# Mutating a helical minibinder against a TACK-group nucleotidyltransferase

A binder for this site had to cover a long stretch of aromatic and aliphatic side chains while accommodating charges of both signs along its borders. The target was a polymerase beta nucleotidyltransferase domain-containing protein from the TACK group of archaea, and the starting design was a 75-residue minibinder that laid two helices against it.

Target sequence: MYNKVNRMFNTIMNIRIIKARLSEKVKELAHKYPIVYAVLYGSIVEGRYIPGESDIDLALKLNVDDKGSAVRVVERLISDLNIDNLDIVLINFAPFSLKYDILTRGEVIFCRDHESLFKDRLRIIKMYDDWLFISRHFIEREIDKVRR

Starting binder sequence: MSVKEEIFEVKKEIMKVIFKIKKLIKKLKELKAEGSKKAKKEAKKTDKEIDKLLKELDELENLLEELKDEYDKEQ

Modelled complex:
Amino acid sequence: MYNKVNRMFNTIMNIRIIKARLSEKVKELAHKYPIVYAVLYGSIVEGRYIPGESDIDLALKLNVDDKGSAVRVVERLISDLNIDNLDIVLINFAPFSLKYDILTRGEVIFCRDHESLFKDRLRIIKMYDDWLFISRHFIEREIDKVRR
Amino acid sequence: MSVKEEIFEVKKEIMKVIFKIKKLIKKLKELKAEGSKKAKKEAKKTDKEIDKLLKELDELENLLEELKDEYDKEQ
């Protein structure tokens, strides 16, 4: 019983340290790279993180004109961050469900442009309602077609 | 779990159920195009699963609306 409580406490403190160090590194690299905001998501923010087994999931919004430039920036960021088990996703190009998860449940660890983050959050929340309406209509039409 | 967190989880589950329904619709189309006796039996099972998921989707959407109303009252 006591060992289980100590293990839980140590895991919480380790996660806090990981988040703090990653935030510091991202802040430093934001001087060199066009990072608009950075968001942690997945197991590390959902209370399911297992040190040594889980990946650290980081989402970045970059101020870049095209995907090729974005990919090159990410490659350099991965090398400069030099963090094992770090997975980086570009919010610019993330699929809807992942983008929704990141923007509504993620933990923001760096933000240079708060207005951009706020607008992106509002947009994804509004897009969810529209997406749900469209998806229901699509499903109903396709079922009617196939049952004919 | 807070109401806000419950809303998020329900929204995620809705997305999962919709994805499953879309996959089953595609499967049903393929089975009906095949048309064999075995495919027709599997198509009937697939059609029933679609109905089950549609009921689940309705329940989740109702739950989402209830949670949204609860959240608005807390504001």

All structures and binding effects were predicted computationally rather than measured. Each candidate was built on and compared with the parent, the best design up to that point, and its mutations were kept only if it ranked higher. Mutated positions always belong to the binder, and their contact partners to the target.

## The tail of helix 2 and the face of helix 1

The first candidate carried K73R, near the end of helix 2, where Lys73 had no steady contact with the target. The mutation did not appreciably change predicted binding. Arg73 also found no partner, as might be expected of a like-charged replacement away from the interface.

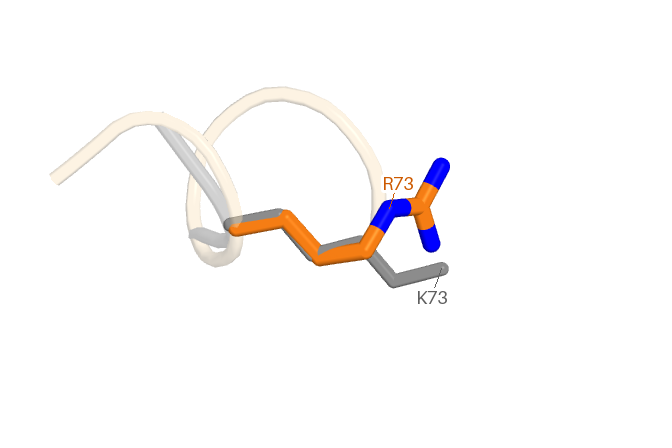
K73R, with the old binder overlaid on the new pose and no target residue near enough to draw; in close-ups the old side chain is gray, the new one orange and target residues blue. These views use one predicted model apiece and draw its polar contacts as dashes; the text goes by what most predictions agree on, which may be fewer bonds.

K29H replaced a helix 1 lysine that formed a salt bridge with target Glu142 and rested on Val146. Benchmarked against the parent, the variant ranked about equally for predicted binding. His29 hydrogen-bonded to Glu142 and kept the Val146 contact, suggesting that the salt bridge was dispensable.

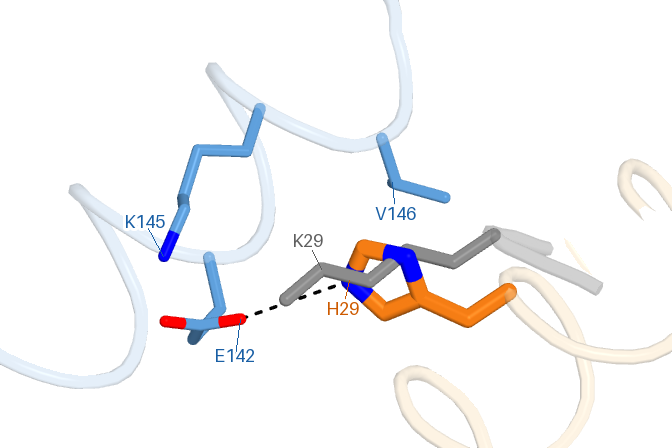
K29H with target Glu142, Lys145 and Val146.

I14V/I18V/I21Y altered the middle of helix 1. Ile14 had grazed target Tyr128 and Leu132, Ile18 had lain against Trp131, Ser135 and Ile139, and Ile21 had touched Ile139. Bearing these substitutions, the binder was predicted to bind less strongly. Val14 met Leu132, Val18 lost Ser135, and Tyr21 added Ile143. Shortening two side chains while enlarging a third may have disturbed the central fit, though no single mutation could be blamed.

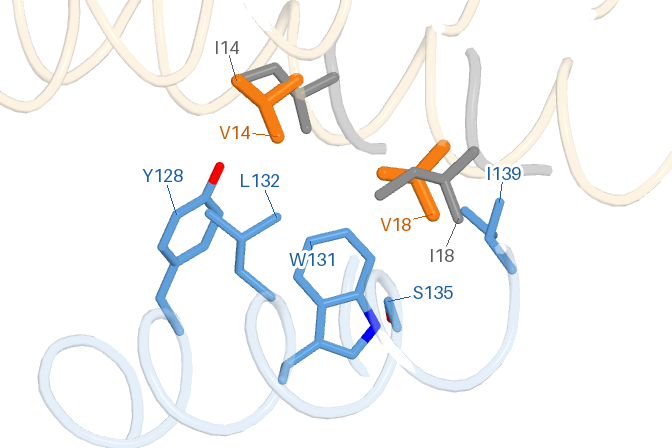
I18V and I14V with target Tyr128, Trp131, Leu132, Ser135 and Ile139.

In K12Q/L28F/K29F, the outgoing Lys12 had only brushed target Asp101, while Leu28 and Lys29 had flanked Val146, the lysine also pairing with Glu142. The combination made little difference to predicted binding. Gln12 remained marginal and both phenylalanines touched Val146. Losing the Glu142 salt bridge again carried no evident cost.

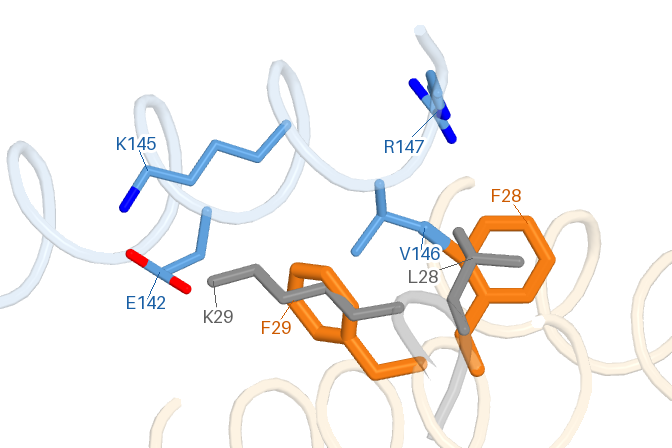
K29F and L28F with target Glu142, Lys145, Val146 and Arg147.

E5Q neutralized Glu5, which had no lasting target contact at the start of helix 1. The variant ranked level with the parent for predicted binding. Gln5 likewise stayed clear of the target, so this charge apparently mattered little.

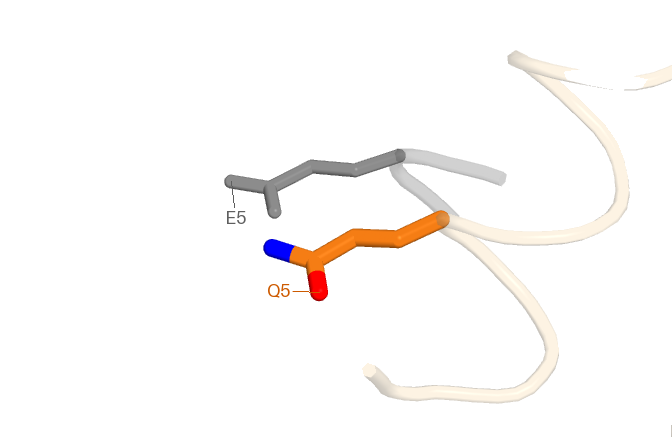
E5Q, with no target residue close enough to be drawn.

## Helix 2 and the charged rim

L54P replaced a helix 2 leucine that leaned on target Ile143. With this substitution, the binder was predicted to bind with roughly unchanged strength. Pro54 only skimmed Arg136 and Ile143, hinting that the leucine had contributed little. Proline usually destabilizes a helix, and the contacts did not explain why it was tolerated.

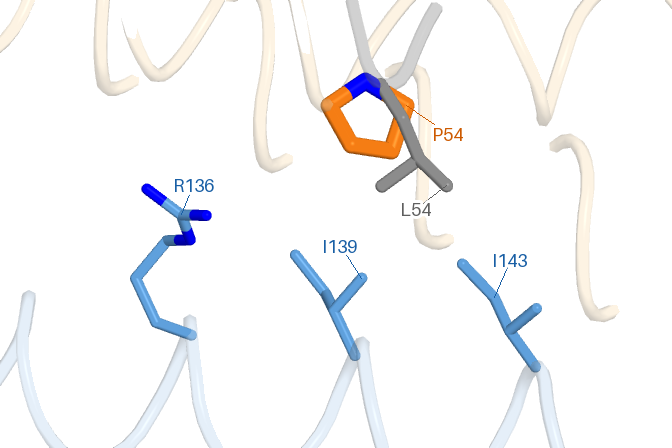
L54P with target Arg136, Ile139 and Ile143.

K12R/K22M exchanged Lys12, at the fringe of target Asp101, and Lys22, which lay against Phe138. The pair left predicted binding about where it was. Arg12 formed salt bridges with the target's Glu46 and Asp101 but approached the like-charged Arg105, and Met22 added Ile139. Meanwhile, binder Phe8 and Lys11 lost contacts, perhaps offsetting the gains.

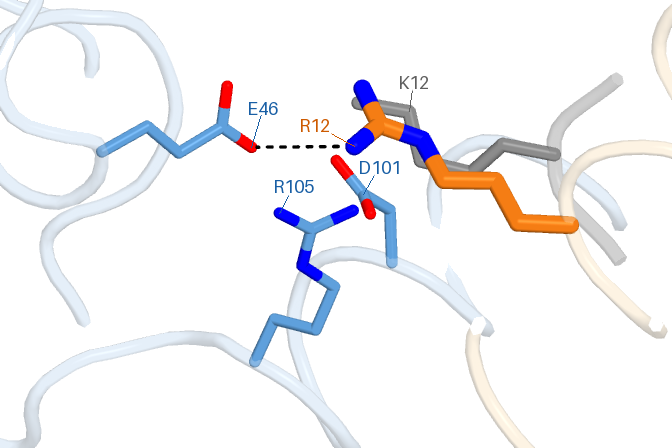
K12R with target Glu46, Asp101 and Arg105.

I50V trimmed Ile50, another neighbor of target Ile143. Set against the parent, the variant ranked about the same for predicted binding. Val50 still reached Ile143, so the extra carbon seemed unnecessary.

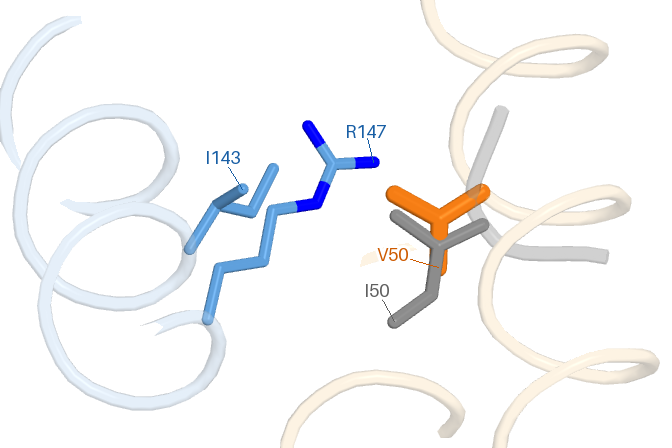
I50V with target Ile143 and Arg147.

K11I/K68S removed two lysines. Lys11 had made both hydrogen bonds and nonpolar contacts with target Tyr100 and Tyr128, and Lys68 had paired with Asp129. Carrying both substitutions, the binder was expected to bind more weakly. Ile11 touched only Ile125, Ser68 had no steady partner, and binder Met15 lost Phe96 and Ser97. The lost polar interactions were a plausible cause, but the two mutations were not tested separately.

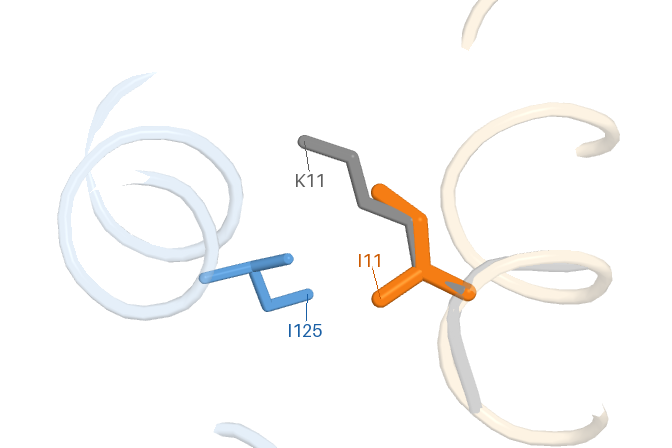
K11I with target Ile125, the old binder overlaid on the new pose.

## The hydrophobic center

E9D/K22M/L54Y was built on the still unchanged starting design, in which Glu9 barely reached target Arg105, Lys22 contacted Phe138 and Leu54 contacted Ile143. Together the mutations helped predicted binding, and this candidate became the parent. Asp9 formed a salt bridge with Arg105, and Met22 spread across Ser135, Phe138 and Ile139. Tyr54 covered Ile139, Glu140 and Ile143 and hydrogen-bonded to the Ile139 backbone. Binder Lys11 also gained a salt bridge with Asp129, while losing its hydrogen bond to Tyr100. Broader packing and better charge pairing probably both contributed, although the credit could not be divided, and K22M had brought no gain alongside K12R.

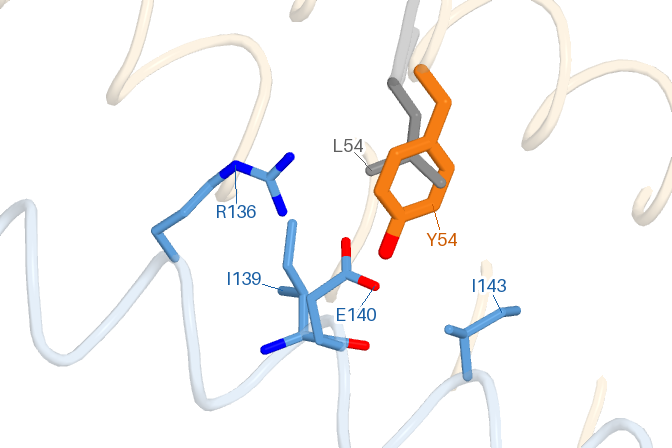
L54Y with target Arg136, Ile139, Glu140 and Ile143.

M15F changed a methionine that now sat among target Tyr128, Trp131, Leu132 and Ser135. Benchmarked against the parent, the variant ranked higher for predicted binding and was carried forward. Phe15 contacted Phe96, Tyr128, Trp131 and Leu132, while binder Ile18 and Met22 came into contact with Trp131. This gain belonged to a single mutation, whose broad, flat side chain likely suited the aromatic cluster better than a slender methionine.

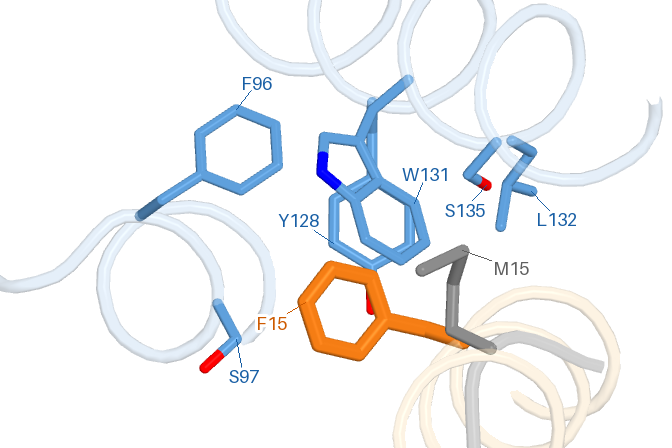
M15F with target Phe96, Ser97, Tyr128, Trp131, Leu132 and Ser135.

## The Arg105 end of the site and the Ile139 patch

F8K replaced the ring nestled against target Tyr100, Thr104 and Ile125. Bearing this substitution, the binder was predicted to bind less strongly. Lys8 touched Thr104 and hydrogen-bonded to its backbone, but lost Tyr100 and Ile125. The new polar contact apparently could not make up for the ring's nonpolar packing.

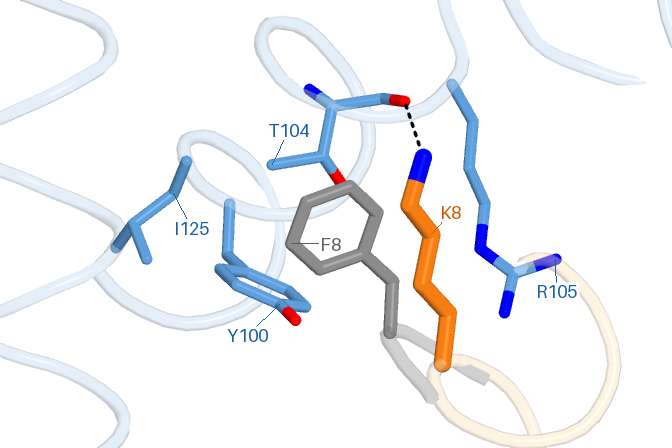
F8K with target Tyr100, Thr104, Arg105 and Ile125.

E5D/Y54H shortened Glu5, which in this parent touched target Arg105, and replaced Tyr54, which lay over Ile139 and Glu140 and bonded to the Ile139 backbone. The pair hurt predicted binding. Asp5 hardly reached Arg105, while His54 hydrogen-bonded to Glu140 and left Ile139. Withdrawal of the smaller, more polar ring from that hydrophobic surface was a likely cause, though E5D may have contributed.

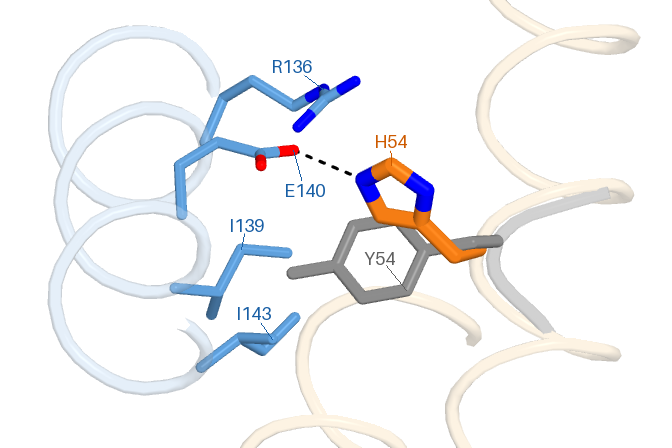
Y54H with target Arg136, Ile139, Glu140 and Ile143.

K12R/F19V altered Lys12, by now salt-bridged to target Asp101, and Phe19, which only grazed Trp131. Compared with the parent, the variant ranked higher for predicted binding and took its place. Arg12 kept the salt bridge and added contacts with Tyr100 and Arg105, despite the latter's like charge, and Val19 settled against Trp131. Since K12R had appeared earlier in a neutral candidate, the gain may have depended on Val19 or on the changes accumulated since.

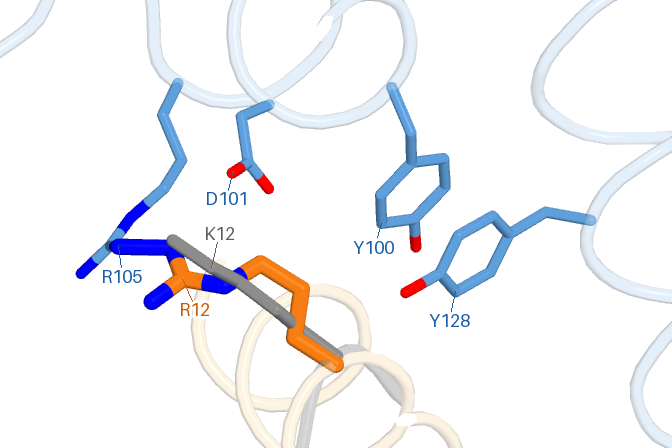
K12R with target Tyr100, Asp101, Arg105 and Tyr128.

D9M/R12N replaced Asp9 and Arg12, the salt-bridge partners of target Arg105 and Asp101, respectively. With these substitutions, the binder bound less strongly in the prediction. Met9 lay against Arg105, and Asn12 touched Tyr100 and hydrogen-bonded to Tyr128. Neither restored an ion pair, suggesting that complementary charges were useful at this rim.

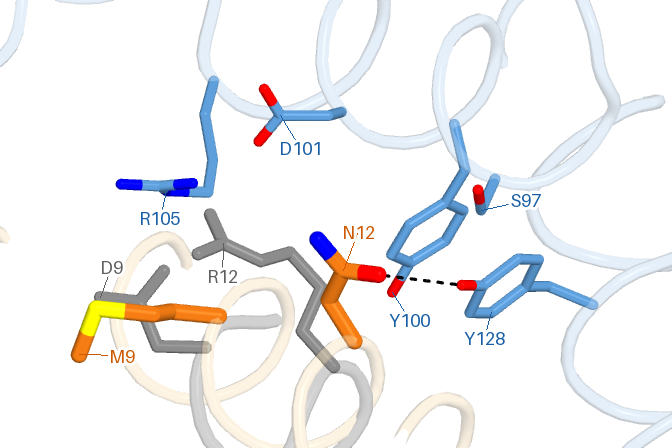
R12N and D9M with target Ser97, Tyr100, Asp101, Arg105 and Tyr128.

## The Val146 edge and the tyrosine cluster

L28F enlarged Leu28, beside target Val146. The mutation had no clear effect on predicted binding. Phe28 additionally reached Arg147, but extra bulk at this edge seemed to offer little, consistent with the earlier candidate containing it.

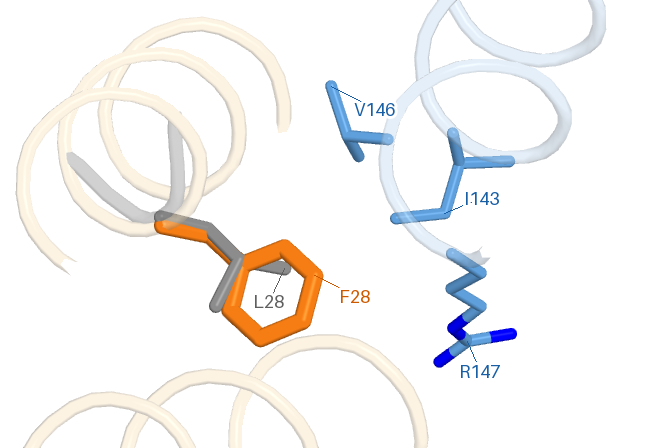
L28F with target Ile143, Val146 and Arg147.

F15R/Y54F changed Phe15, seated against target Phe96, Ser97, Tyr128, Trp131 and Leu132, and Tyr54, which touched Ile139 and Ile143 and bonded to the Ile139 backbone. The variant ranked about equally with the parent for predicted binding and was not retained. Arg15 kept only Tyr128 and Trp131, while Phe54 lost the hydrogen bond, kept both isoleucines and added Arg136. Arginine's flat guanidinium group can lie against aromatic rings, and the tyrosine hydroxyl may have been dispensable, but opposing effects could not be excluded.

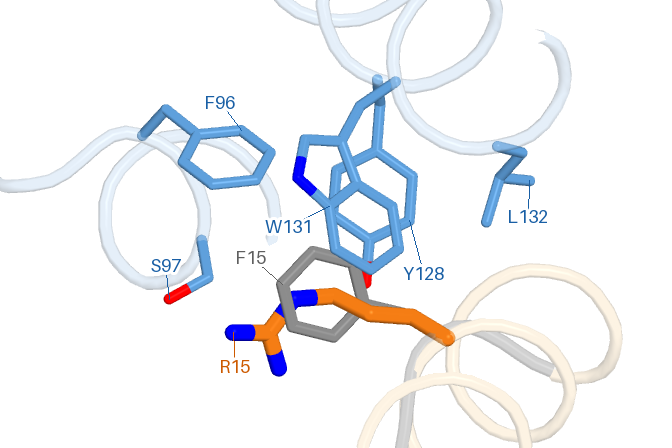
F15R with target Phe96, Ser97, Tyr128, Trp131 and Leu132.

F8T/R12Y replaced Phe8, which contacted target Tyr100, Thr104 and Ile125, and Arg12, which touched Tyr100 and Arg105 and paired with Asp101. Bearing both substitutions, the binder was predicted to bind far less strongly. Thr8 touched Tyr100, Thr104 and Arg105 but not Ile125, and Tyr12 made only glancing contacts. Losing the phenyl ring and the salt bridge together probably loosened this end of helix 1.

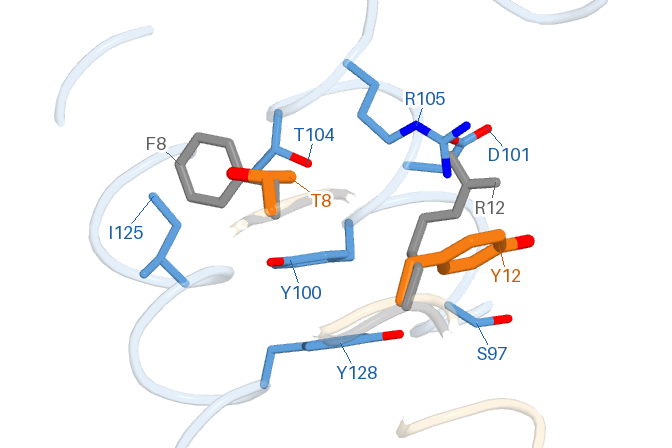
R12Y and F8T with target Ser97, Tyr100, Asp101, Thr104, Arg105, Ile125 and Tyr128.

K11E/I50L changed Lys11, which ran along target Tyr128 and Leu132 and paired with Asp129, and Ile50, which touched Ile143. The pair severely hurt predicted binding. The complex could not be modelled with confidence, so no new contacts could be assigned. Repulsion between Glu11 and Asp129 was a reasonable suspect, particularly as position 50 had tolerated valine, but I50L was never tested alone.

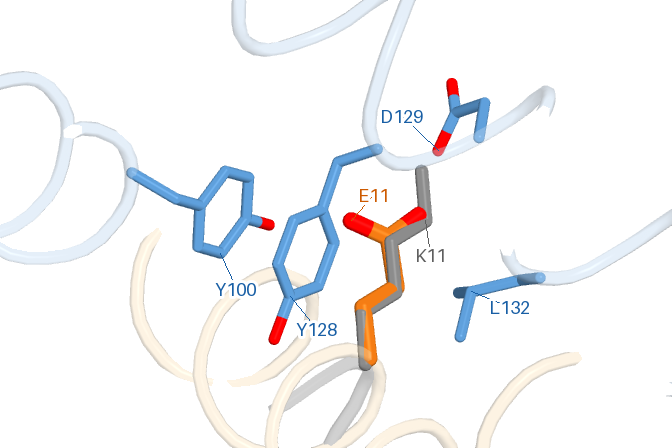
K11E with target Tyr100, Tyr128, Asp129 and Leu132, the variant overlaid on the parent's pose.

## The complete interface

The best design carried E9D/K12R/M15F/F19V/K22M/L54Y. It ranked far above the starting design for predicted binding, and its interface was modelled with confidence.

Final binder sequence: MSVKEEIFDVKREIFKVIVKIMKLIKKLKELKAEGSKKAKKEAKKTDKEIDKLYKELDELENLLEELKDEYDKEQ

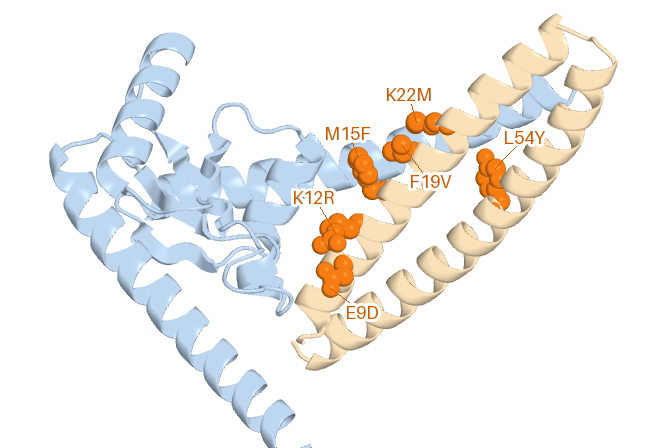
The whole final complex, with the target pale blue, the binder pale orange and side chains that differ from the start as orange spheres.

The predictions favored an aromatic ring at binder position 8, against target Tyr100, Thor104 and Ile125, and a broad side chain at 15, against Tyr128 and Trp131. There phenylalanine beat methionine, and arginine was tolerated alongside Y54F. Nonpolar Ile18, Val19, Ile21, Met22 and Ile25 continued this stripe from target Trp131 to Ile143, and position 54 did best with a large ring covering Ile139 and Ile143.

At the rim, the predictions favored binder Asp9 opposite Arg105, Lys11 opposite Asp129 and Arg12 opposite Asp101, though the evidence came from combined mutations. The helix 2 acids Asp47, Asp51, Asp58 and Glu61 paired with target Arg147 and Arg136 but were never varied. Binder positions 28, 29 and 73 appeared permissive.

The predictions argued against lysine or threonine at position 8, loss of the lysine at 11 (especially to an acid), removal of the charges at 9 and 12, histidine at 54, and resizing the central isoleucines together.